# Varying an antibody interface with an enterococcal protein

The target was an aspartate 1-decarboxylase domain protein from Enterococcus, possibly a single domain of it. Its site spanned strands and neighboring loops, mixing charged side chains with aromatic ones.

Target sequence: MKKLHKILQKASVEFYETFYGSIDYKLLDAAQFKEFERKINLRYCCTDPEKNISIYEVYDERFADVYIGKKG

Starting antibody Fv: VH: QVQLVQSGAEMKKPGASVKVSCKASGYTSTNYRIHWVRQAPGQGLEWMGWIHIKYGFKNYAQKFQDWVTMTRDTSINTAYMELRLRSDDTAVYYCARETYEGREPLVDDWGQGTLVTVSS VL: DIQMTQSPSFLSASVGDRVTITCRASQGIGDELAWYQQKPGKAPKLLIYAASRLHRGVPSRFGGSGSGTEFTLTISSLQPEDFATYYCQQDHLSIATFGPGTKVEIK

Here is the predicted structure of the unmutated complex.
């Protein structure tokens, strides 16, 4: 529980900054995303087809304004 | 108390563009989506798309993908919808704010609507 | 985009009647469905979200049910202020579609 919340908060910050500045290794790859999707409720938002990144919103009452990028 | 105020009615000719604004007041956050929905006279509701005010993420209905542009100005908490008009685009254009109840998204705050009339 | 249908398109009813409106999606949408009421010249008003959850301030005579592809709106005892057009709306994968609407009129 506590580890998951910290990872979610860190991923939120890194994802947000990376999405607007860089899209490389700070985004979740398919394996990382599957791990988060298994533990956290995600809502699909939209896809950037040029960068092949799908954006997901994290559903959690404690984490408004949290987005996750998925490569591929 | 959130209030969505849209720009006034427009009279246009086919081929012209219209840009409708939707300003949120009484709401200090910019972390939400604005939906655009139109309704031709005597017809049903037609969803056009949404834009996220803070981050600029967007989705369009497939029908509108090629000729509708949604933008926003985060500094004044305002969304815009711009459409290149055809003769069958006469409608009331609504904006609506998406919020949350717990973990569920819902769209419950609507602007007053903007009548756009296209005549030759 | 997911297509939505509604039945009936038009319904004539008396005050006190039980009214049922159905909405069907072209593919599974889980519970991602809302119901709206609209009166002439006014913006739509949210009644039900997440298929079955009553929005704040909406009378308890309104109820929603369903999941997957088939959903219902029920008005248990129709009131004079309920004569309006009713729309369902899905938003699966953050792309929305309205149903064509059901007009409820006084018999």
């Amino acid at each position: 529980m506590k580890k998951l919340h910290k990872i979610l908060q860190k991923a939120s910050v890194e994802f947000y900054e990376t999405f607007y500045g860089s899209i490389d290794y700070k985004l979740l790859d398919a394996a990382q995303f599957k791990e988060f999707e298994r533990k956290i409720n995600l809502r699909y938002c939209c896809t950037d087809p040029e960068k092949n990144i799908s954006i997901y919103e994290v559903y959690d009452e404690r984490f408004a304004d949290v987005y996750i990028g998925k490569k591929g | 108390q959130v209030q969505l105020v849209q720009s006034g009615a427009e009279m246009k000719k086919p081929g012209a563009s219209v840009k409708v604004s939707c300003k949120a007041s009484g709401y200090t956050s910019t972390n939400y989506r604005i939906h655009w929905v139109r309704q031709a006279p005597g017809q049903g509701l037609e969803w056009m798309g949404w834009i996220h005010i803070k981050y600029g993420f967007k989705n369009y209905a497939q029908k509108f993908q090629d000729w509708v542009t949604m933008t926003r100005d985060t500094s004044i908490n305002t969304a815009y919808m711009e459409l290149r008009l055809r003769s069958d685009d006469t409608a009331v254009y609504y904006c609506a704010r998406e919020t949350y109840e717990g973990r569920e998204p819902l769209v419950d705050d609507w602007g007053q609507g903007t009548l756009v009339t296209v005549s030759s | 985009d997911i297509q939505m249908t509604q039945s009936p398109s038009f319904l004539s009813a008396s005050v006190g009647d039980r009214v049922t409106i159905t909405c069907r999606a072209s593919q599974g949408i889980g519970d991602e469905l809302a119901w709206y009421q609209q009166k002439p010249g006014k913006a739509p008003k949210l009644l039900i979200y997440a298929a079955s959850r009553l929005h704040r301030g909406v009378p308890s005579r309104f109820g929603g049910s369903g999941s997957g592809t088939e959903f219902t709106l029920t008005i248990s005892s129709l009131q004079p202020e309920d004569f309006a057009t009713y729309y369902c709306q899905q938003d699966h994968l953050s792309i929305a579609t309205f149903g064509p609407g059901t007009k409820v009129e006084i018999k």

All structures and binding outcomes described here were computed, not measured. HC and LC mark the antibody's heavy and light chains, each numbered sequentially; residues without a prefix belong to the target.

In the starting model, HC Glu98 and LC Asp91 formed salt bridges with Arg43, while HC Arg33 paired with Glu57 and HC Lys54 with Asp65. HC Tyr55 and HC Phe57 supplied much of the packing.

## HC N31R and HC E98W

Together, HC N31R and HC E98W were predicted to leave binding about unchanged. HC Asn31 had rested against Asp65, whereas arginine formed a salt bridge with it and hydrogen-bonded to its backbone. Tryptophan, however, gave up the HC Glu98 bridge to Arg43, and the pose shifted, separating HC Lys54 from Asp65. Gains and losses may have canceled. The starting design was retained.

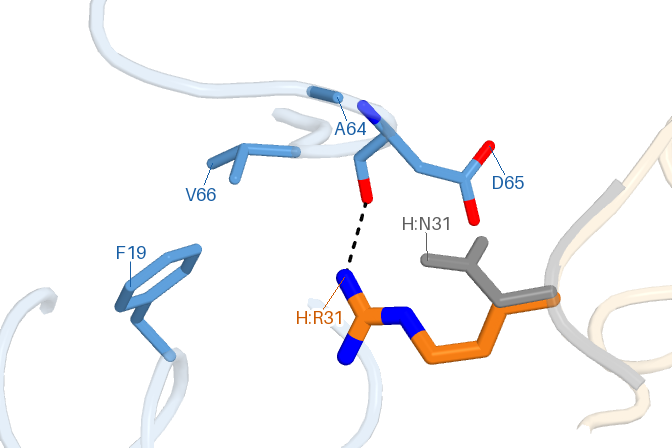
HC N31R near Ala64, Asp65 and Val66, with the old side chain gray, the new one orange and target residues blue. Dashes in these pictures mark polar contacts in a single prediction; a bond that most other predictions lack is treated as absent in the text.

## HC R33W and HC Y55V

The variant carrying HC R33W and HC Y55V was predicted to bind more weakly and was dropped. No reliable pose emerged. Tryptophan could not reproduce the salt bridge to Glu57, and valine was probably too short to replace tyrosine against Tyr16, Tyr20, Asp65 and Tyr67.

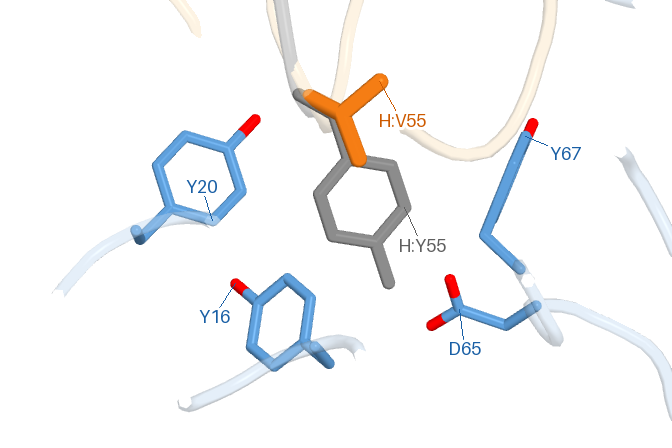
HC Y55V beside Tyr16, Tyr20, Asp65 and Tyr67.

## HC Y55F and LC S94A

Combining HC Y55F with LC S94A was computed to be unfavorable, so neither was kept. HC Tyr55 had hydrogen-bonded to Asp65, and LC Ser94 to the Tyr44 backbone. Removing both hydroxyls may have cost those bonds, but the complex was too uncertain to tell.

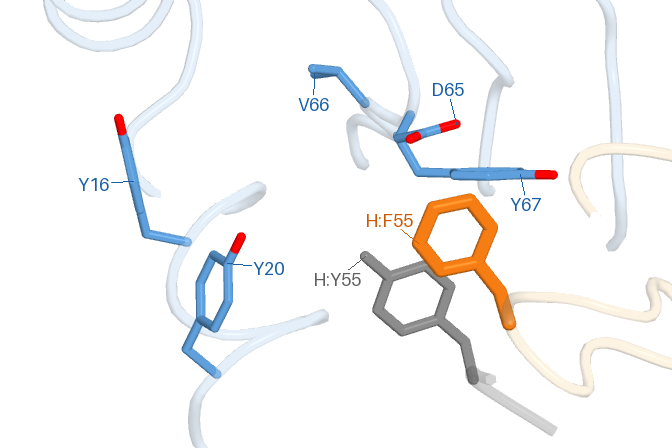
HC Y55F with Tyr16, Tyr20, Asp65 and Tyr67.

## HC Y55R and HC E104K

HC Y55R with HC E104K was predicted to boost binding greatly, giving a new best design so far. In a shifted pose, arginine left tyrosine's contacts with Tyr16 and Tyr20, formed a salt bridge with Asp24, hydrogen-bonded to the Asp65 backbone and still lay against Tyr67. Its long, positive side chain plausibly suited this acidic and aromatic patch. Elsewhere, HC Ser29 gained a hydrogen bond to Glu61, and HC His52 lost its bond to Tyr67.

Neither residue at HC position 104 contacted the target consistently, although the charge reversal could have contributed from a distance.

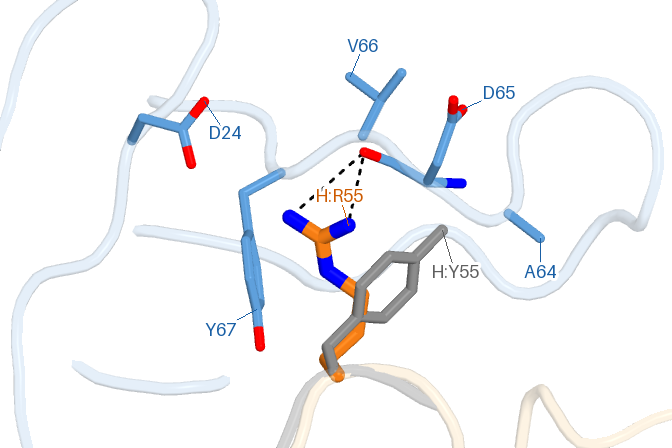
HC Y55R among Asp24, Asp65 and Tyr67.

## HC H52N and HC K54R

With HC H52N and HC K54R added, the antibody was predicted to bind more tightly, and both were carried forward. Histidine had simply lain against Glu57, whereas asparagine hydrogen-bonded to it. Lysine had touched Ala64 and Asp65; arginine kept the Ala64 contact and formed a salt bridge with Asp65. Both changes appeared to position donors better for the target's carboxylates.

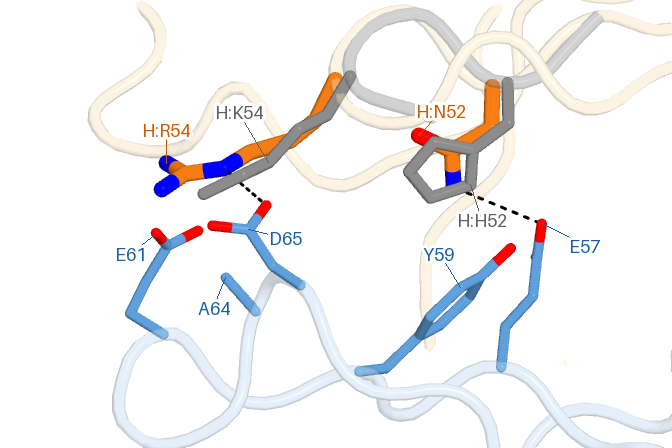
HC H52N and HC K54R with Glu57, Glu61, Ala64 and Asp65.

## HC R54G and LC D91W

HC R54G and LC D91W were predicted to diminish binding and were discarded. Glycine only grazed Asp65, and tryptophan hardly met Arg43, where each predecessor had formed a salt bridge. HC Ser29 also lost its bond to Glu61. Lost charge pairing was a likely cause.

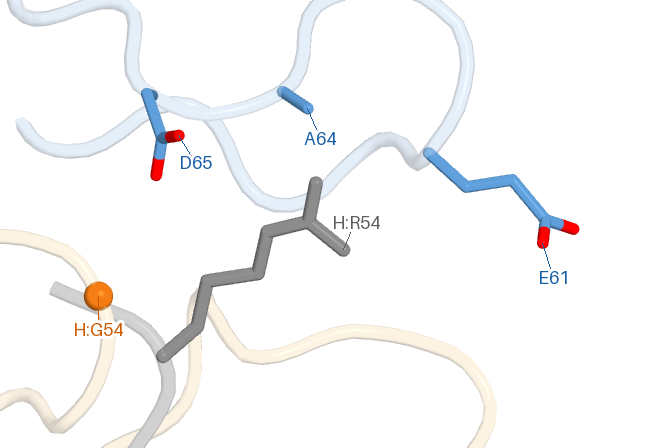
HC R54G near Glu61, Ala64 and Asp65.

## HC R54P and HC P105D

The pairing of HC R54P and HC P105D was computed to be unfavorable and was set aside. Aspartate preserved the packing of HC Pro105 against Arg43 and added a salt bridge. HC Pro54 touched Asp65 but lacked arginine's salt bridge and Ala64 contact. That loss, or altered loop geometry from the proline changes, may have outweighed the gain.

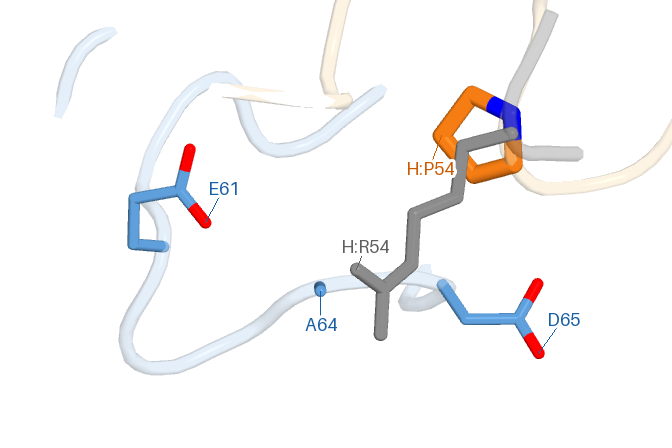
HC R54P beside Glu61, Ala64 and Asp65.

## HC S29F

On its own, HC S29F was computed to be roughly neutral, and serine stayed. Phenylalanine found no lasting partner. Serine's hydrogen bond to Glu61 disappeared, as did that from HC Asn31 to the Val58 backbone, suggesting that neither mattered much.

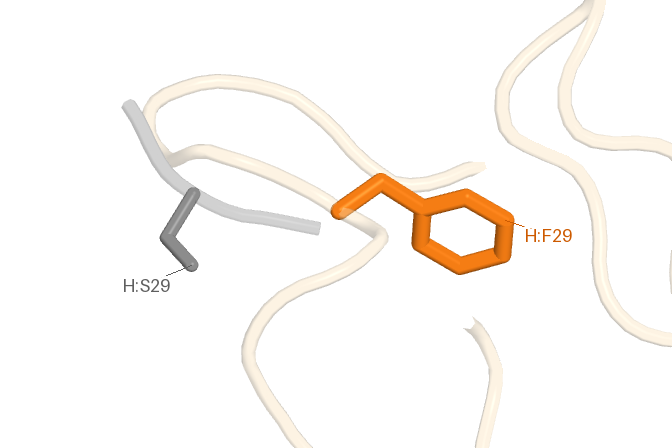
Close-up of HC S29F.

## HC N52L and LC S94H

A variant with HC N52L and LC S94H was predicted to bind far more weakly and was rejected. Its placement on the target was uncertain. Leucine could not replace asparagine's hydrogen bond to Glu57, and histidine may have been too bulky where serine met the Tyr44 backbone.

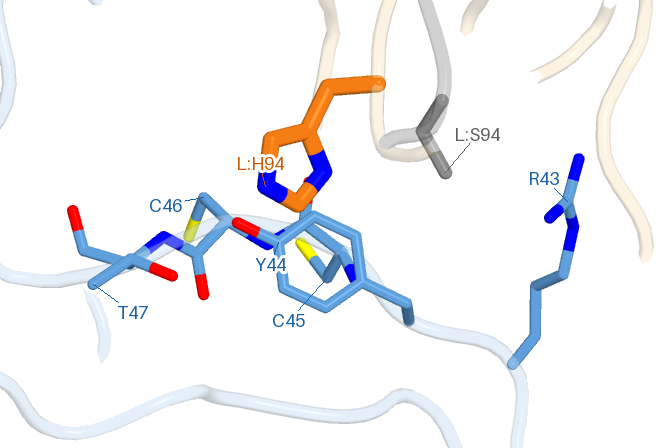
LC S94H alongside Arg43, Tyr44 and Cys45.

## LC S94G

Predicted binding was much the same after LC S94G, which was not adopted. Glycine lost the hydrogen bond to the Tyr44 backbone and only brushed Tyr44 and Cys45, while LC Glu32 gained a salt bridge with Arg43. Serine's bond thus seemed either dispensable or replaceable.

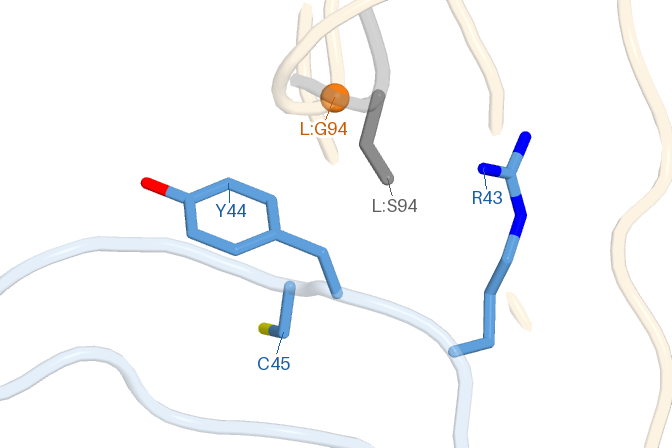
LC S94G with Arg43, Tyr44 and Cys45.

## HC R103Y and LC S94E

HC R103Y plus LC S94E was computed to be strongly unfavorable, leaving the best design so far in place. HC Arg103 had hydrogen-bonded to the backbones of Glu37 and Ile40. Tyrosine may have lost these bonds while glutamate crowded a charge against the Tyr44 backbone, though no dependable pose was available to show it.

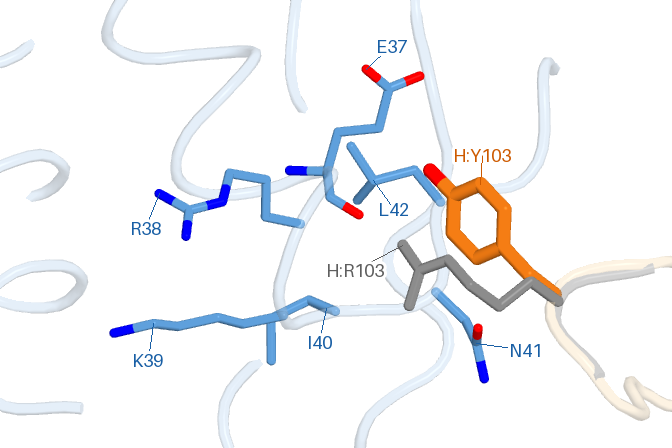
HC R103Y near Glu37, Lys39, Ile40 and Asn41.

## HC F57L and HC R103F

HC F57L and HC R103F made little difference to predicted binding and were not retained. Leucine kept the contacts of HC Phe57 with Ile23 and Cys45, trading Thr18 and Cys46 for Glu57 and Tyr67. HC Phe103 replaced arginine's backbone bonds with packing against Lys39, Ile40 and Asn41. Tolerance of this ring hinted that LC S94E had been the greater burden in the preceding variant.

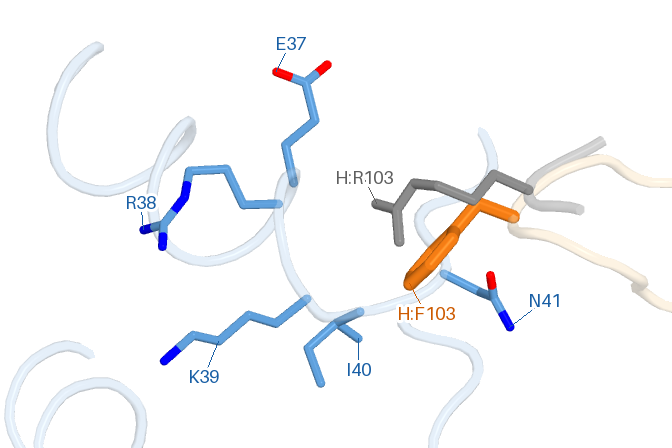
HC R103F beside Lys39, Ile40 and Asn41.

## HC N31V and LC L93M

Introducing HC N31V and LC L93M was predicted to boost binding, and this variant became the best design so far. Valine exchanged asparagine's hydrogen bond to the Val58 backbone for packing against Tyr59 and Ala64. Methionine lay against Tyr44, as leucine had. A better nonpolar fit was plausible, but neither change was tested alone.

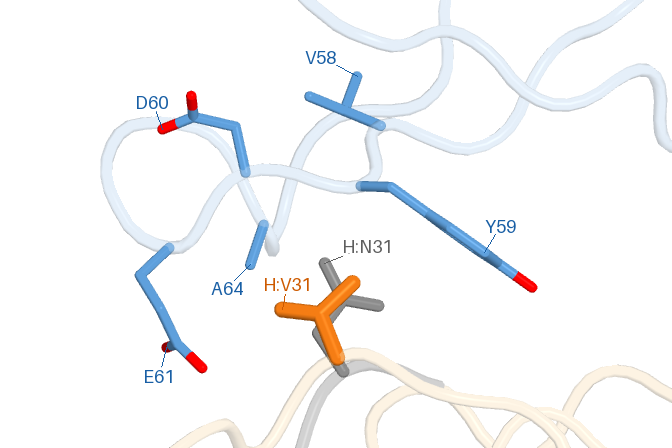
HC N31V among Val58, Tyr59 and Ala64.

## HC V31G and HC F57I

After HC V31G and HC F57I, the antibody was predicted to bind more weakly, so both were reverted. Glycine lost valine's packing and scarcely reached Tyr59 and Glu61. Isoleucine held Ile23 and Cys45 and gained Tyr67, but missed Thr18 and Cys46. The smaller side chains probably covered less nonpolar surface.

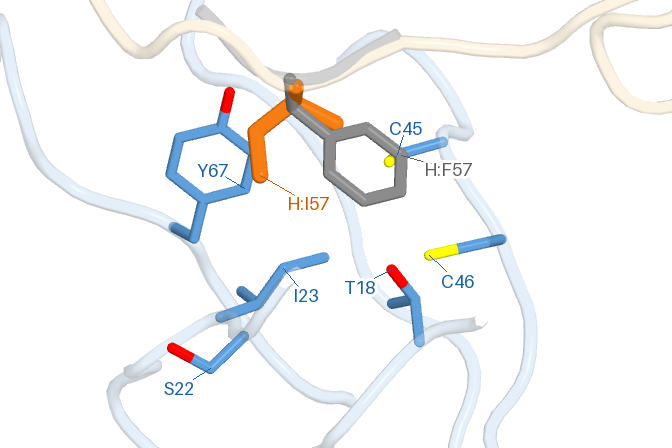
HC F57I with Thr18, Ile23, Cys45, Cys46 and Tyr67.

## HC N52D and LC S94F

HC N52D with LC S94F was predicted to diminish binding sharply and went no further. The structure could not be modelled with confidence. Aspartate would probably repel Glu57, to which asparagine had donated a hydrogen bond, and phenylalanine may not have fitted serine's place beside Tyr44.

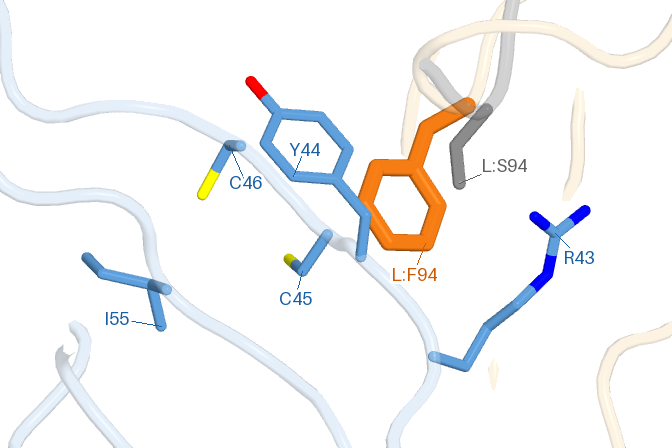
LC S94F near Arg43, Tyr44, Cys45 and Ile55.

## HC N59M

The single change HC N59M was computed to be favorable and was kept. Asparagine had made only glancing contact with Tyr20 and Cys45. Methionine packed against Tyr20, while HC Lys58 lost its contact there. A flexible, nonpolar side chain apparently suited the aromatic ring better than a short amide.

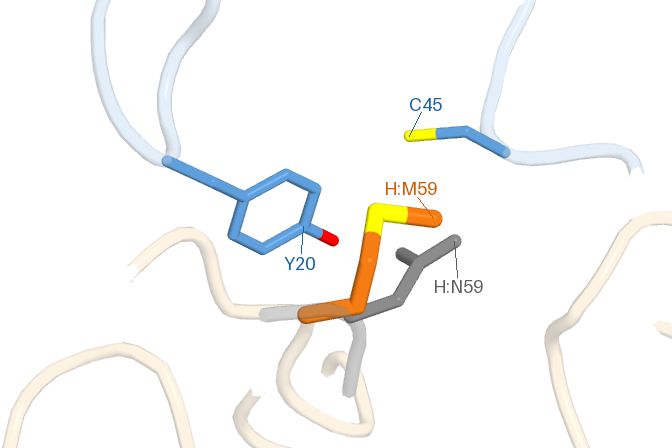
HC N59M beside Tyr20 and Cys45.

## The resulting design

The best design overall carried HC N31V, H52N, K54R, Y55R, N59M and E104K, together with LC L93M. It was predicted to bind far more tightly than the starting antibody, with a confidently modelled interface.

Final sequence: VH: QVQLVQSGAEMKKPGASVKVSCKASGYTSTVYRIHWVRQAPGQGLEWMGWINIRRGFKMYAQKFQDWVTMTRDTSINTAYMELRLRSDDTAVYYCARETYEGRKPLVDDWGQGTLVTVSS VL: DIQMTQSPSFLSASVGDRVTITCRASQGIGDELAWYQQKPGKAPKLLIYAASRLHRGVPSRFGGSGSGTEFTLTISSLQPEDFATYYCQQDHMSIATFGPGTKVEIK

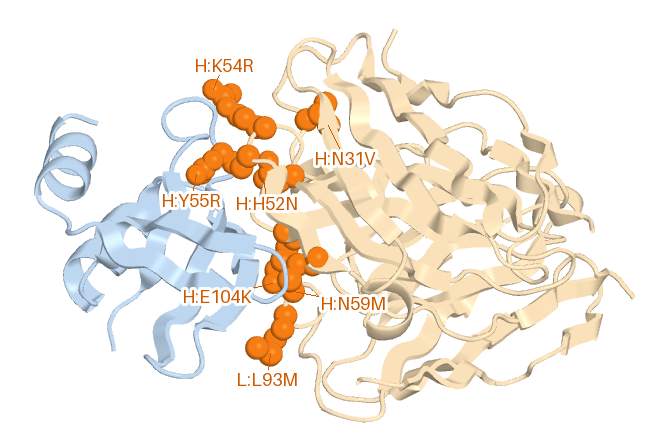
The final complex, with the target pale blue, the antibody pale orange and changed side chains as orange spheres.

The predictions favored positive charges and hydrogen-bond donors opposite the target's acids: HC Arg55 at Asp24, HC Arg54 at Glu61 and Asp65, and HC Arg33 and HC Asn52 at Glu57. Arg43 took acidic partners, HC Glu98 and LC Asp91.

Around this polar network, they favored nonpolar packing: HC Phe57 over Ile23, Cys45 and Cys46, HC Met59 against Tyr20, and LC Met93 against Tyr44. HC Val31 arrived in a favorable pair, although its packing was not evident in the final model.

The predictions argued against glycine or proline at HC 54, leucine or aspartate at HC 52, valine or phenylalanine at HC 55, and bulky or acidic residues at LC 94. Each was tested alongside another change, so individual blame remained an inference. On that evidence, the safer choices were arginines at HC 54 and 55, a neutral donor at HC 52, and serine or glycine at LC 94.